Nanobody designs against a Psychrosphaera response regulator

The target is a response regulator from unclassified Psychrosphaera: MINLLLVDDDQDDIYFFKQAVKKVALPINLSTYRDGKEICDYLAVNKDCENSIVLLDLNMPGIGGLETLRIIRQSLGLVTLPVLIYTTSKNVKDIEESYKIGASSYIKKLDTINEIAAFLKSVVGFWAIYNRAINT

The starting nanobody, numbered sequentially along its chain, is: QVKLEESGGGLVQAGGSLRLSCAASGSISSIGGMGWFRQAPGKEREFVADIRLSDGKTYYADSVKGRFTIYRDNYKNTVYLQMNSLKPEDTAVYYCNADEGRTVNVYWGQGTQVTVSS

A model of the two together, with the target as the first chain:
Amino acid sequence: MINLLLVDDDQDDIYFFKQAVKKVALPINLSTYRDGKEICDYLAVNKDCENSIVLLDLNMPGIGGLETLRIIRQSLGLVTLPVLIYTTSKNVKDIEESYKIGASSYIKKLDTINEIAAFLKSVVGFWAIYNRAINT
Amino acid sequence: QVKLEESGGGLVQAGGSLRLSCAASGSISSIGGMGWFRQAPGKEREFVADIRLSDGKTYYADSVKGRFTIYRDNYKNTVYLQMNSLKPEDTAVYYCNADEGRTVNVYWGQGTQVTVSS
């Protein structure tokens, strides 16, 4: 079971992602968070993240995605937690800064349920089959 | 736990109409959305339509826009799919689903067969 933590304030983006999870019928538990404060509050209390992956939008109200990533890596110390940026931004500076802070990957938001479903199959395949957690 | 029960499937000629129903029971206070997927033999499950229960916003697959309408009964936890101008390509088992808002626990019905003959 992969715990997928989607951090995004756009209700339509969240909606299409939910439908893709339903479509793939993979062992995914999806939870949604509307901003950086919500995900950081959750992670501060729920430190057992071995089967968790964060999908993080950069364009959110409040502290935004880059500062959220910084908090996850530096303040919470969650250095092995996969945090994949999932955003509309193609800005090279956003990509560079995300990786400097410690993003695990940078993904341009997908436009259709079928594209998101294909992405989910790839994410589950990679993390369940090929990725090695520190304590495995 | 949430239980979903579909009805309204059957055999219809191309150009005809059917209305599917999905009734939710059990621990239903946490349901945030209800909708329909379909699966034809040998194909992957395909999104059809969904309605967000908080504000009634509807979503449709492109292949059914303008022909299908999803709506709910305000007094019951029942969602309907009105299917008009049916085509042979709409032939599938139609599955009702429900999800719990912020945490996607997904519940599925057992499916109802829709067959559209040419």
């Amino acid at each position: 079971m992969i715990n997928l933590l989607l951090v995004d304030d756009d209700q339509d983006d969240i909606y299409f992602f939910k439908q893709a999870v339903k479509k793939v019928a993979l062992p995914i538990n999806l939870s949604t968070y509307r901003d950086g404060k919500e995900i950081c509050d959750y992670l501060a209390v729920n430190k057992d993240c071995e089967n968790s992956i964060v999908l993080l939008d950069l364009n959110m109200p409040g502290i935004g995605g880059l500062e959220t990533l910084r908090i996850i890596r530096q303040s919470l110390g969650l250095v092995t937690l996969p945090v994949l940026i999932y955003t509309t931004s193609k800005n090279v500076k956003d990509i560079e800064e995300s990786y400097k802070i410690g993003a695990s990957s940078y993904i341009k938001k997908l436009d259709t349920i079928n594209e998101i479903a294909a992405f989910l199959k790839s994410v589950v395949g990679f993390w369940a089959i090929y990725n090695r957690a520190i304590n495995t | 736990q949430v239980k979903l029960e579909e009805s309204g499937g059957g055999l219809v000629q191309a150009g005809g109409s059917l209305r599917l129903s999905c009734a939710a029971s059990g621990s239903i206070s946490s349901i945030g959305g209800m909708g329909w997927f379909r699966q034809a033999p040998g194909k992957e499950r395909e999104f059809v339509a969904d309605i967000r229960l908080s504000d009634g916003k509807t979503y449709y697959a492109d292949s059914v826009k303008g022909r299908f309408t999803i709506y709910r009964d305000n007094y019951k936890n029942t969602v309907y799919l009105q299917m008009n101008s049916l085509k042979p390509e709409d032939t599938a088992v139609y599955y009702c689903n429900a999800d719990e808002g912020r945490t996607v626990n997904v519940y599925w019905g057992q499916g109802t067969q829709v067959t559209v003959s040419s």

All structures and binding outcomes here are computed predictions, not experimental measurements.

The first candidate makes N97G and R102S in the binder's CDR3 and ranks worse than the start. Originally, N97 hydrogen-bonds to target K22, while R102 pairs backbones with target T32 and forms a salt bridge with target E38. The variant cannot be placed reliably, so the loss of those side-chain interactions is only a likely cause.

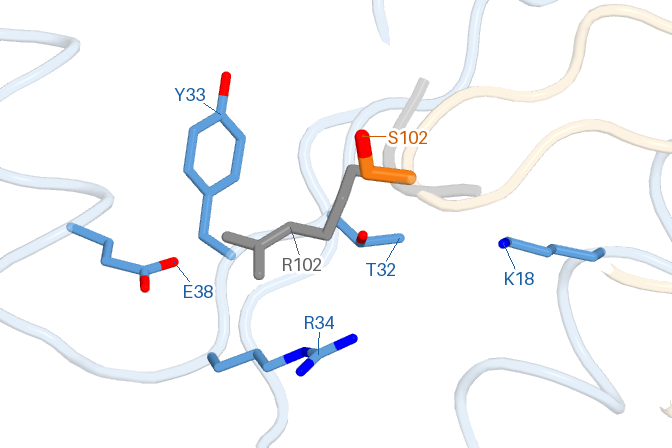
R102S near target T32, R34 and E38, with the old side chain gray, the new one orange and target residues blue. Here and below, any dashes link polar atoms that lie close in one sampled model; a bond that most other predictions lack is treated as absent in the text.

D50N and R52K in CDR2, with G101S in CDR3, are predicted to impair binding severely. In the start, D50 hydrogen-bonds to target Y15 and pairs its charge with target K22, R52 grazes target Q11, and the G101 backbone bonds to target K18. The new contacts are uncertain, but neutral asparagine cannot preserve the salt bridge.

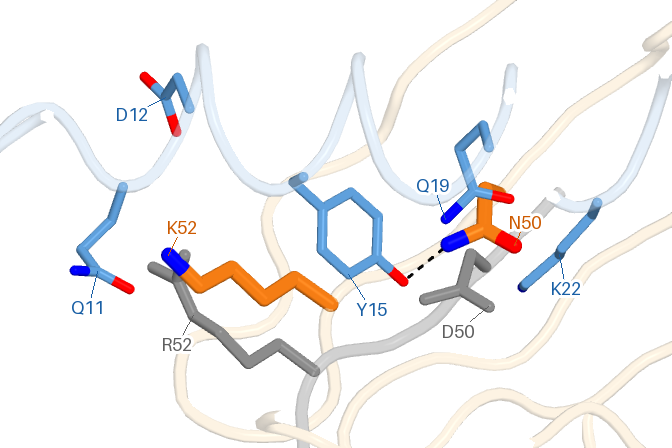
D50N and R52K beside target Q11, Y15 and K22.

Combining K57R in CDR2 with V104W in CDR3 gives a poorer predicted binder. K57 starts in a salt bridge with target D12, and V104 rests against target K18 and L30, pairing backbones with the latter. Tryptophan may be too bulky between helix and strand, though no dependable structure confirms this.

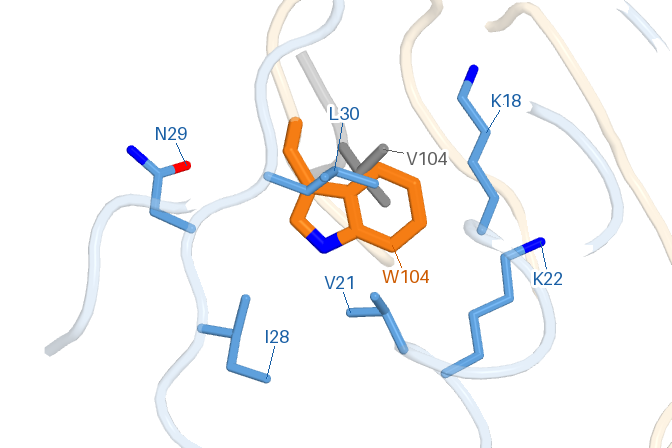
V104W among target K18, V21, K22 and L30.

Y59L in CDR2 and E100R in CDR3 are predicted to strengthen binding greatly. Leucine gives up tyrosine's hydrogen bond to target D12 but lies against target F16 as well as Y15, a sensible match for this aromatic helix face. Binder position 100 goes from no lasting contact to brushing target K18. The binder backbone at D50 and I51 gains hydrogen bonds to target Y15, and binder R52 bonds to the target backbone at Q11. CDR2 appears better seated, although neither edit is tested alone. Both enter the running best.

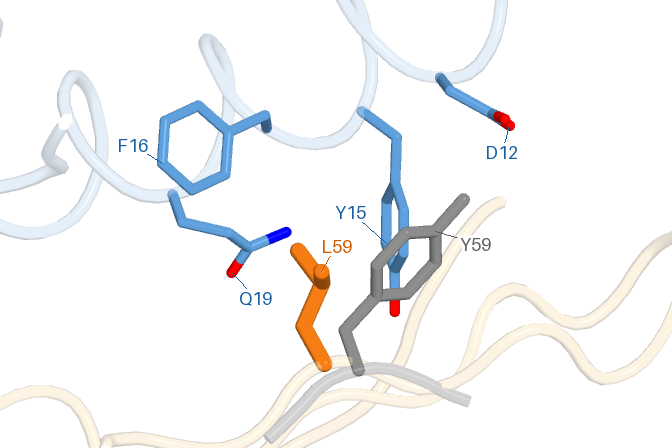
Y59L beside target D12, Y15 and F16.

With I51D and T58W in CDR2 and N97Y in CDR3, the next candidate ranks far worse than the running best. I51 bonds to target Y15 through its backbone, T58 only skims that residue, and N97 hydrogen-bonds to target K22. No trustworthy pose emerges. The added charge may disturb CDR2, or the large rings may crowd their surroundings.

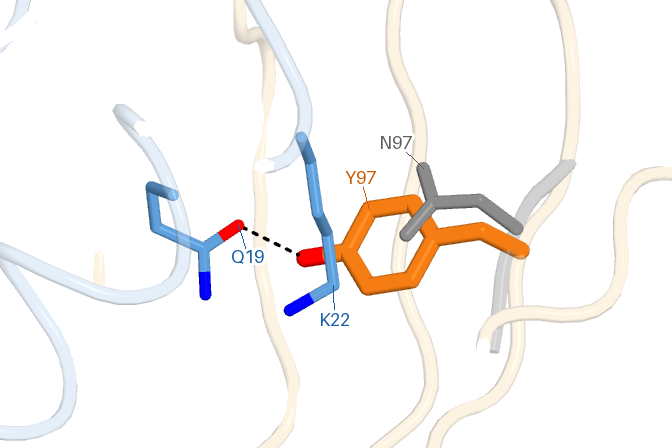
N97Y near target Q19 and K22.

The CDR2 edits R52L and L59V, together with R102H in CDR3, are predicted to be very harmful. In the running best, R52 engages target Q11 and Y15 and forms a salt bridge with target D12. Binder L59 covers the aromatic patch, and R102 pairs with target E38. The variant's placement is unresolved, but replacing both arginines plausibly deprives those acids of their partners.

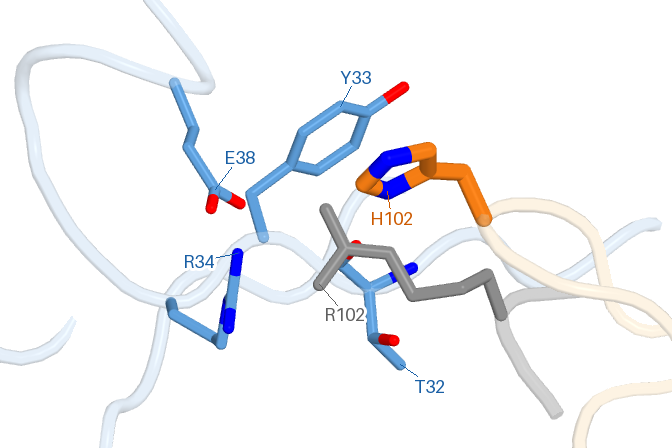
R102H with target T32, Y33, R34 and E38.

G32S in CDR1, T58I in CDR2 and V106P in CDR3 make a better predicted binder, and all are carried forward. S32 picks up a faint contact with target K18, I58 loses the marginal one with target Y15, and proline leans on target K22 as valine does. Framework R45 gains a hydrogen bond to the target backbone at K22, while the binder backbone at K57 loses one to target Y15. These small shifts do not clearly explain the gain.

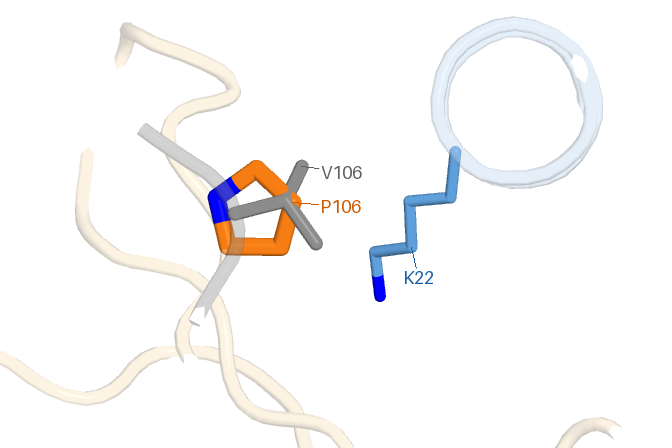
V106P next to target K22.

Within CDR3, V104L, N105Y and the reversion P106V are predicted to improve binding, giving a new running best. L104 keeps valine's packing against target K18, V21 and L30, along with the backbone pairing. Binder position 105 has no stable target contact before or after, and 106 stays against target K22. Binder T103 gains a hydrogen bond to target S31, while G101 loses its bond to target K18. Leucine may fill the largely nonpolar site more fully, but its share of the benefit is unknown.

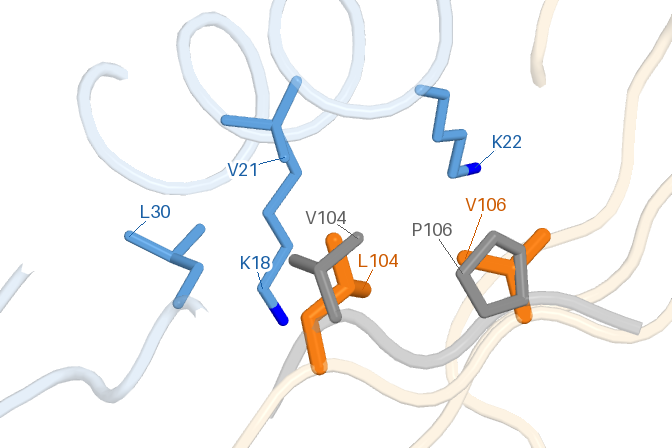
V104L and P106V against target K18, V21, K22 and L30.

A candidate carrying R52N in CDR2 and V106I in CDR3 ranks far worse. N52 retains the contacts with target Y15 but loses arginine's hydrogen bond to target Q11 and salt bridge with D12. Binder K57 also comes away from target D12 and Y15. Since I106 still meets target K22, the loss of arginine's reach and charge is the likelier cause.

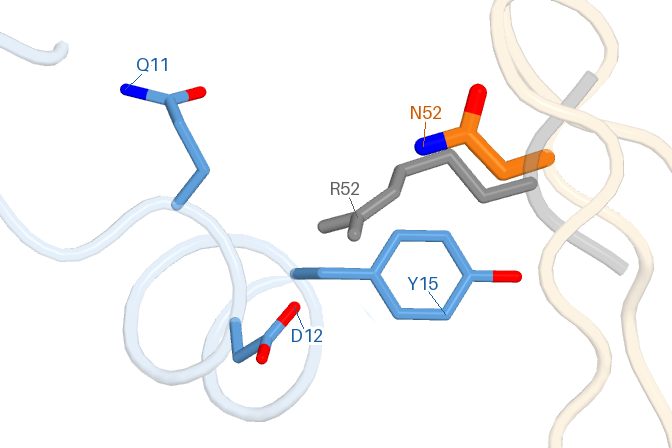
R52N facing target Q11, D12 and Y15.

D50T and R52I in CDR2, plus T103V in CDR3, are predicted to weaken binding sharply. T50 still hydrogen-bonds to target Y15 but has no charge to offer target K22. I52 keeps only its packing against target Y15, and V103 lacks the hydroxyl that bonds to target S31. Binder I51, K57 and L59 also lose contacts with target Y15, suggesting that CDR2 loosens as its polar anchors go.

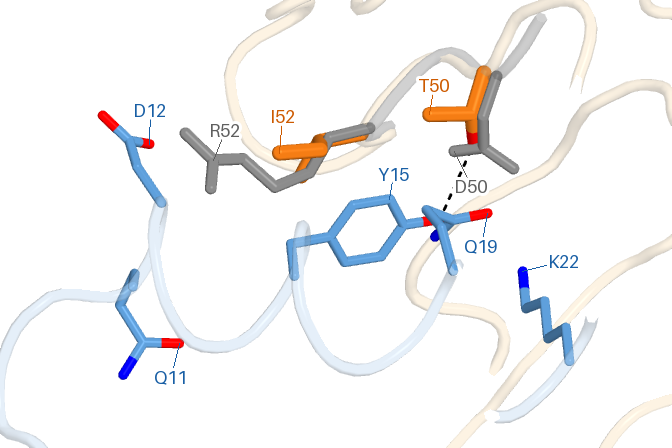
D50T and R52I alongside target D12, Y15, Q19 and K22.

R52V and L59Y in CDR2, with T103Y in CDR3, yield a much poorer predicted binder. V52 drops arginine's polar contacts and hardly reaches target Y15. Y59 recovers its hydrogen bond to target D12 while still touching Y15 and F16, and Y103 trades the bond to target S31 for packing. Binder D50 also loses its salt bridge with target K22, so the lost charge pairs probably outweigh the recovered bond.

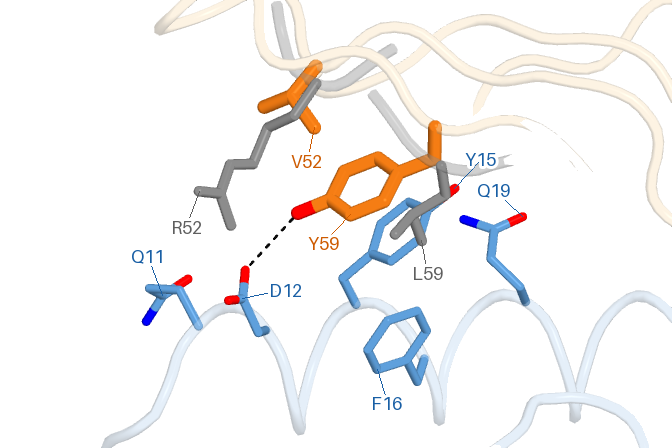
L59Y and R52V near target Q11, D12, Y15 and F16.

Together, S32I in CDR1 and D99Y and V106T in CDR3 are predicted to be strongly harmful. Beforehand, S32 lightly touches target K18, while D99 and V106 both lie against target K22, the aspartate forming a salt bridge. The altered interface cannot be modelled with confidence, but exchanging that acid for a bulky ring is a plausible liability.

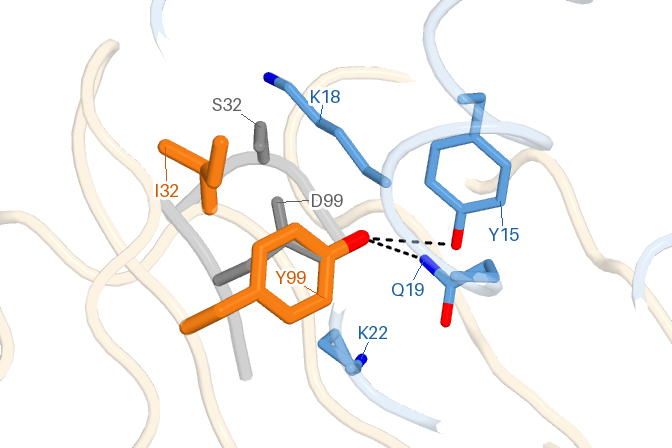
D99Y and S32I with target Y15, K18, Q19 and K22.

The candidate with K57A in CDR2 and R102H and V106Q in CDR3 ranks worse. Alanine gives up most of lysine's contact with target D12 and Y15. H102 preserves the backbone pairing with target T32 but loses the salt bridge to target E38 and the packing against R34, while Q106 remains on target K22. Removing the like-charge approach to target R34 and gaining a salt bridge from binder D99 to target K18 apparently do not compensate.

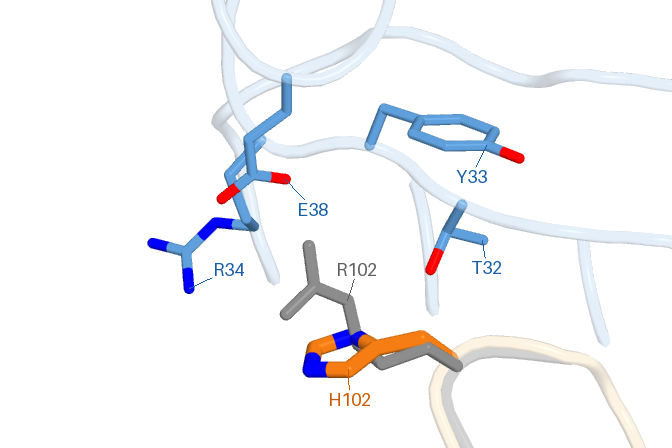
R102H beside target T32, R34 and E38.

I51Y, R52I and K57M, all in CDR2, are predicted to impair binding greatly. Y51 loses the backbone bond to target Y15, as does neighbouring binder D50. I52 touches target Y15 without arginine's bonds to Q11 and D12, and M57 keeps contact only with target D12. Uncharged, greasy replacements seem a poor match for this polar end of the helix.

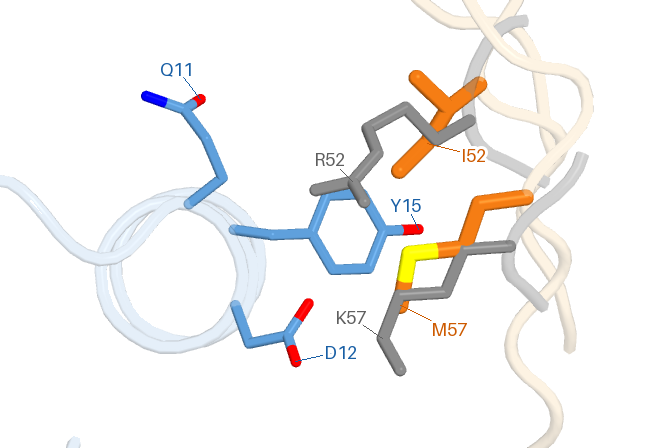
R52I and K57M near target Q11, D12 and Y15.

After D99G and T103I in CDR3, the design ranks far worse. The edits remove the acid paired with target K22 and the hydroxyl bonded to target S31, and glycine may also loosen the loop. Without a reliable pose, these explanations remain tentative.

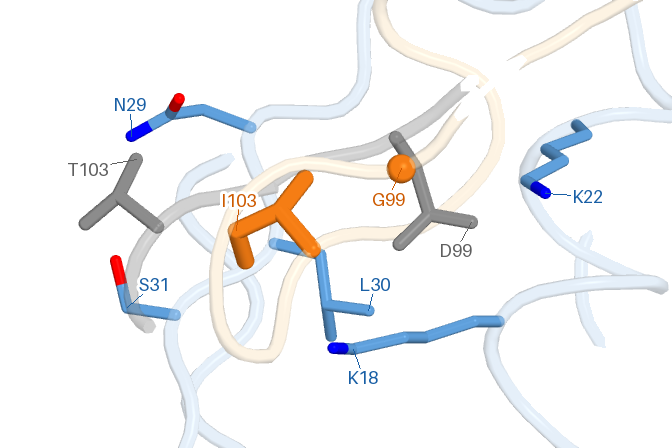
T103I and D99G laid onto the earlier design's pose, near target K18, K22, L30 and S31.

The overall best is the eighth candidate, which ranks far better than the start and has a confidently predicted interface. It carries G32S, T58I, Y59L, E100R, V104L and N105Y: QVKLEESGGGLVQAGGSLRLSCAASGSISSISGMGWFRQAPGKEREFVADIRLSDGKILYADSVKGRFTIYRDNYKNTVYLQMNSLKPEDTAVYYCNADRGRTLYVYWGQGTQVTVSS

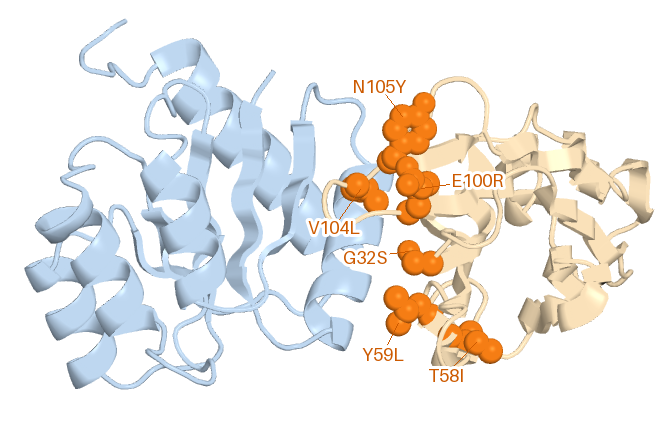
The whole final complex, with the target pale blue, the binder pale orange and side chains that differ from the start as orange spheres.

The predictions favor a binder that surrounds target Y15 and matches the charges along its helix. In CDR2, that means an acid at 50 for target K22, arginine at 52 for target Q11 and D12, isoleucine at 51, lysine at 57, and leucine at 59 against target Y15 and F16. Binder N97, acidic D99 and a compact nonpolar residue at 106 gather around target K22, supported by framework F37 and W108.

Along the target strand, the favored CDR3 pairs backbones with L30 and T32, with arginine at 102 for target E38, threonine at 103 for target S31 and a medium aliphatic side chain at 104. The predictions disfavor shortening binder R52 or R102, neutralizing D50 or D99, and placing large rings at 97 or 104. Every candidate combines edits, so these preferences are inferences, best supported where losses recur, as they do whenever R52 is replaced.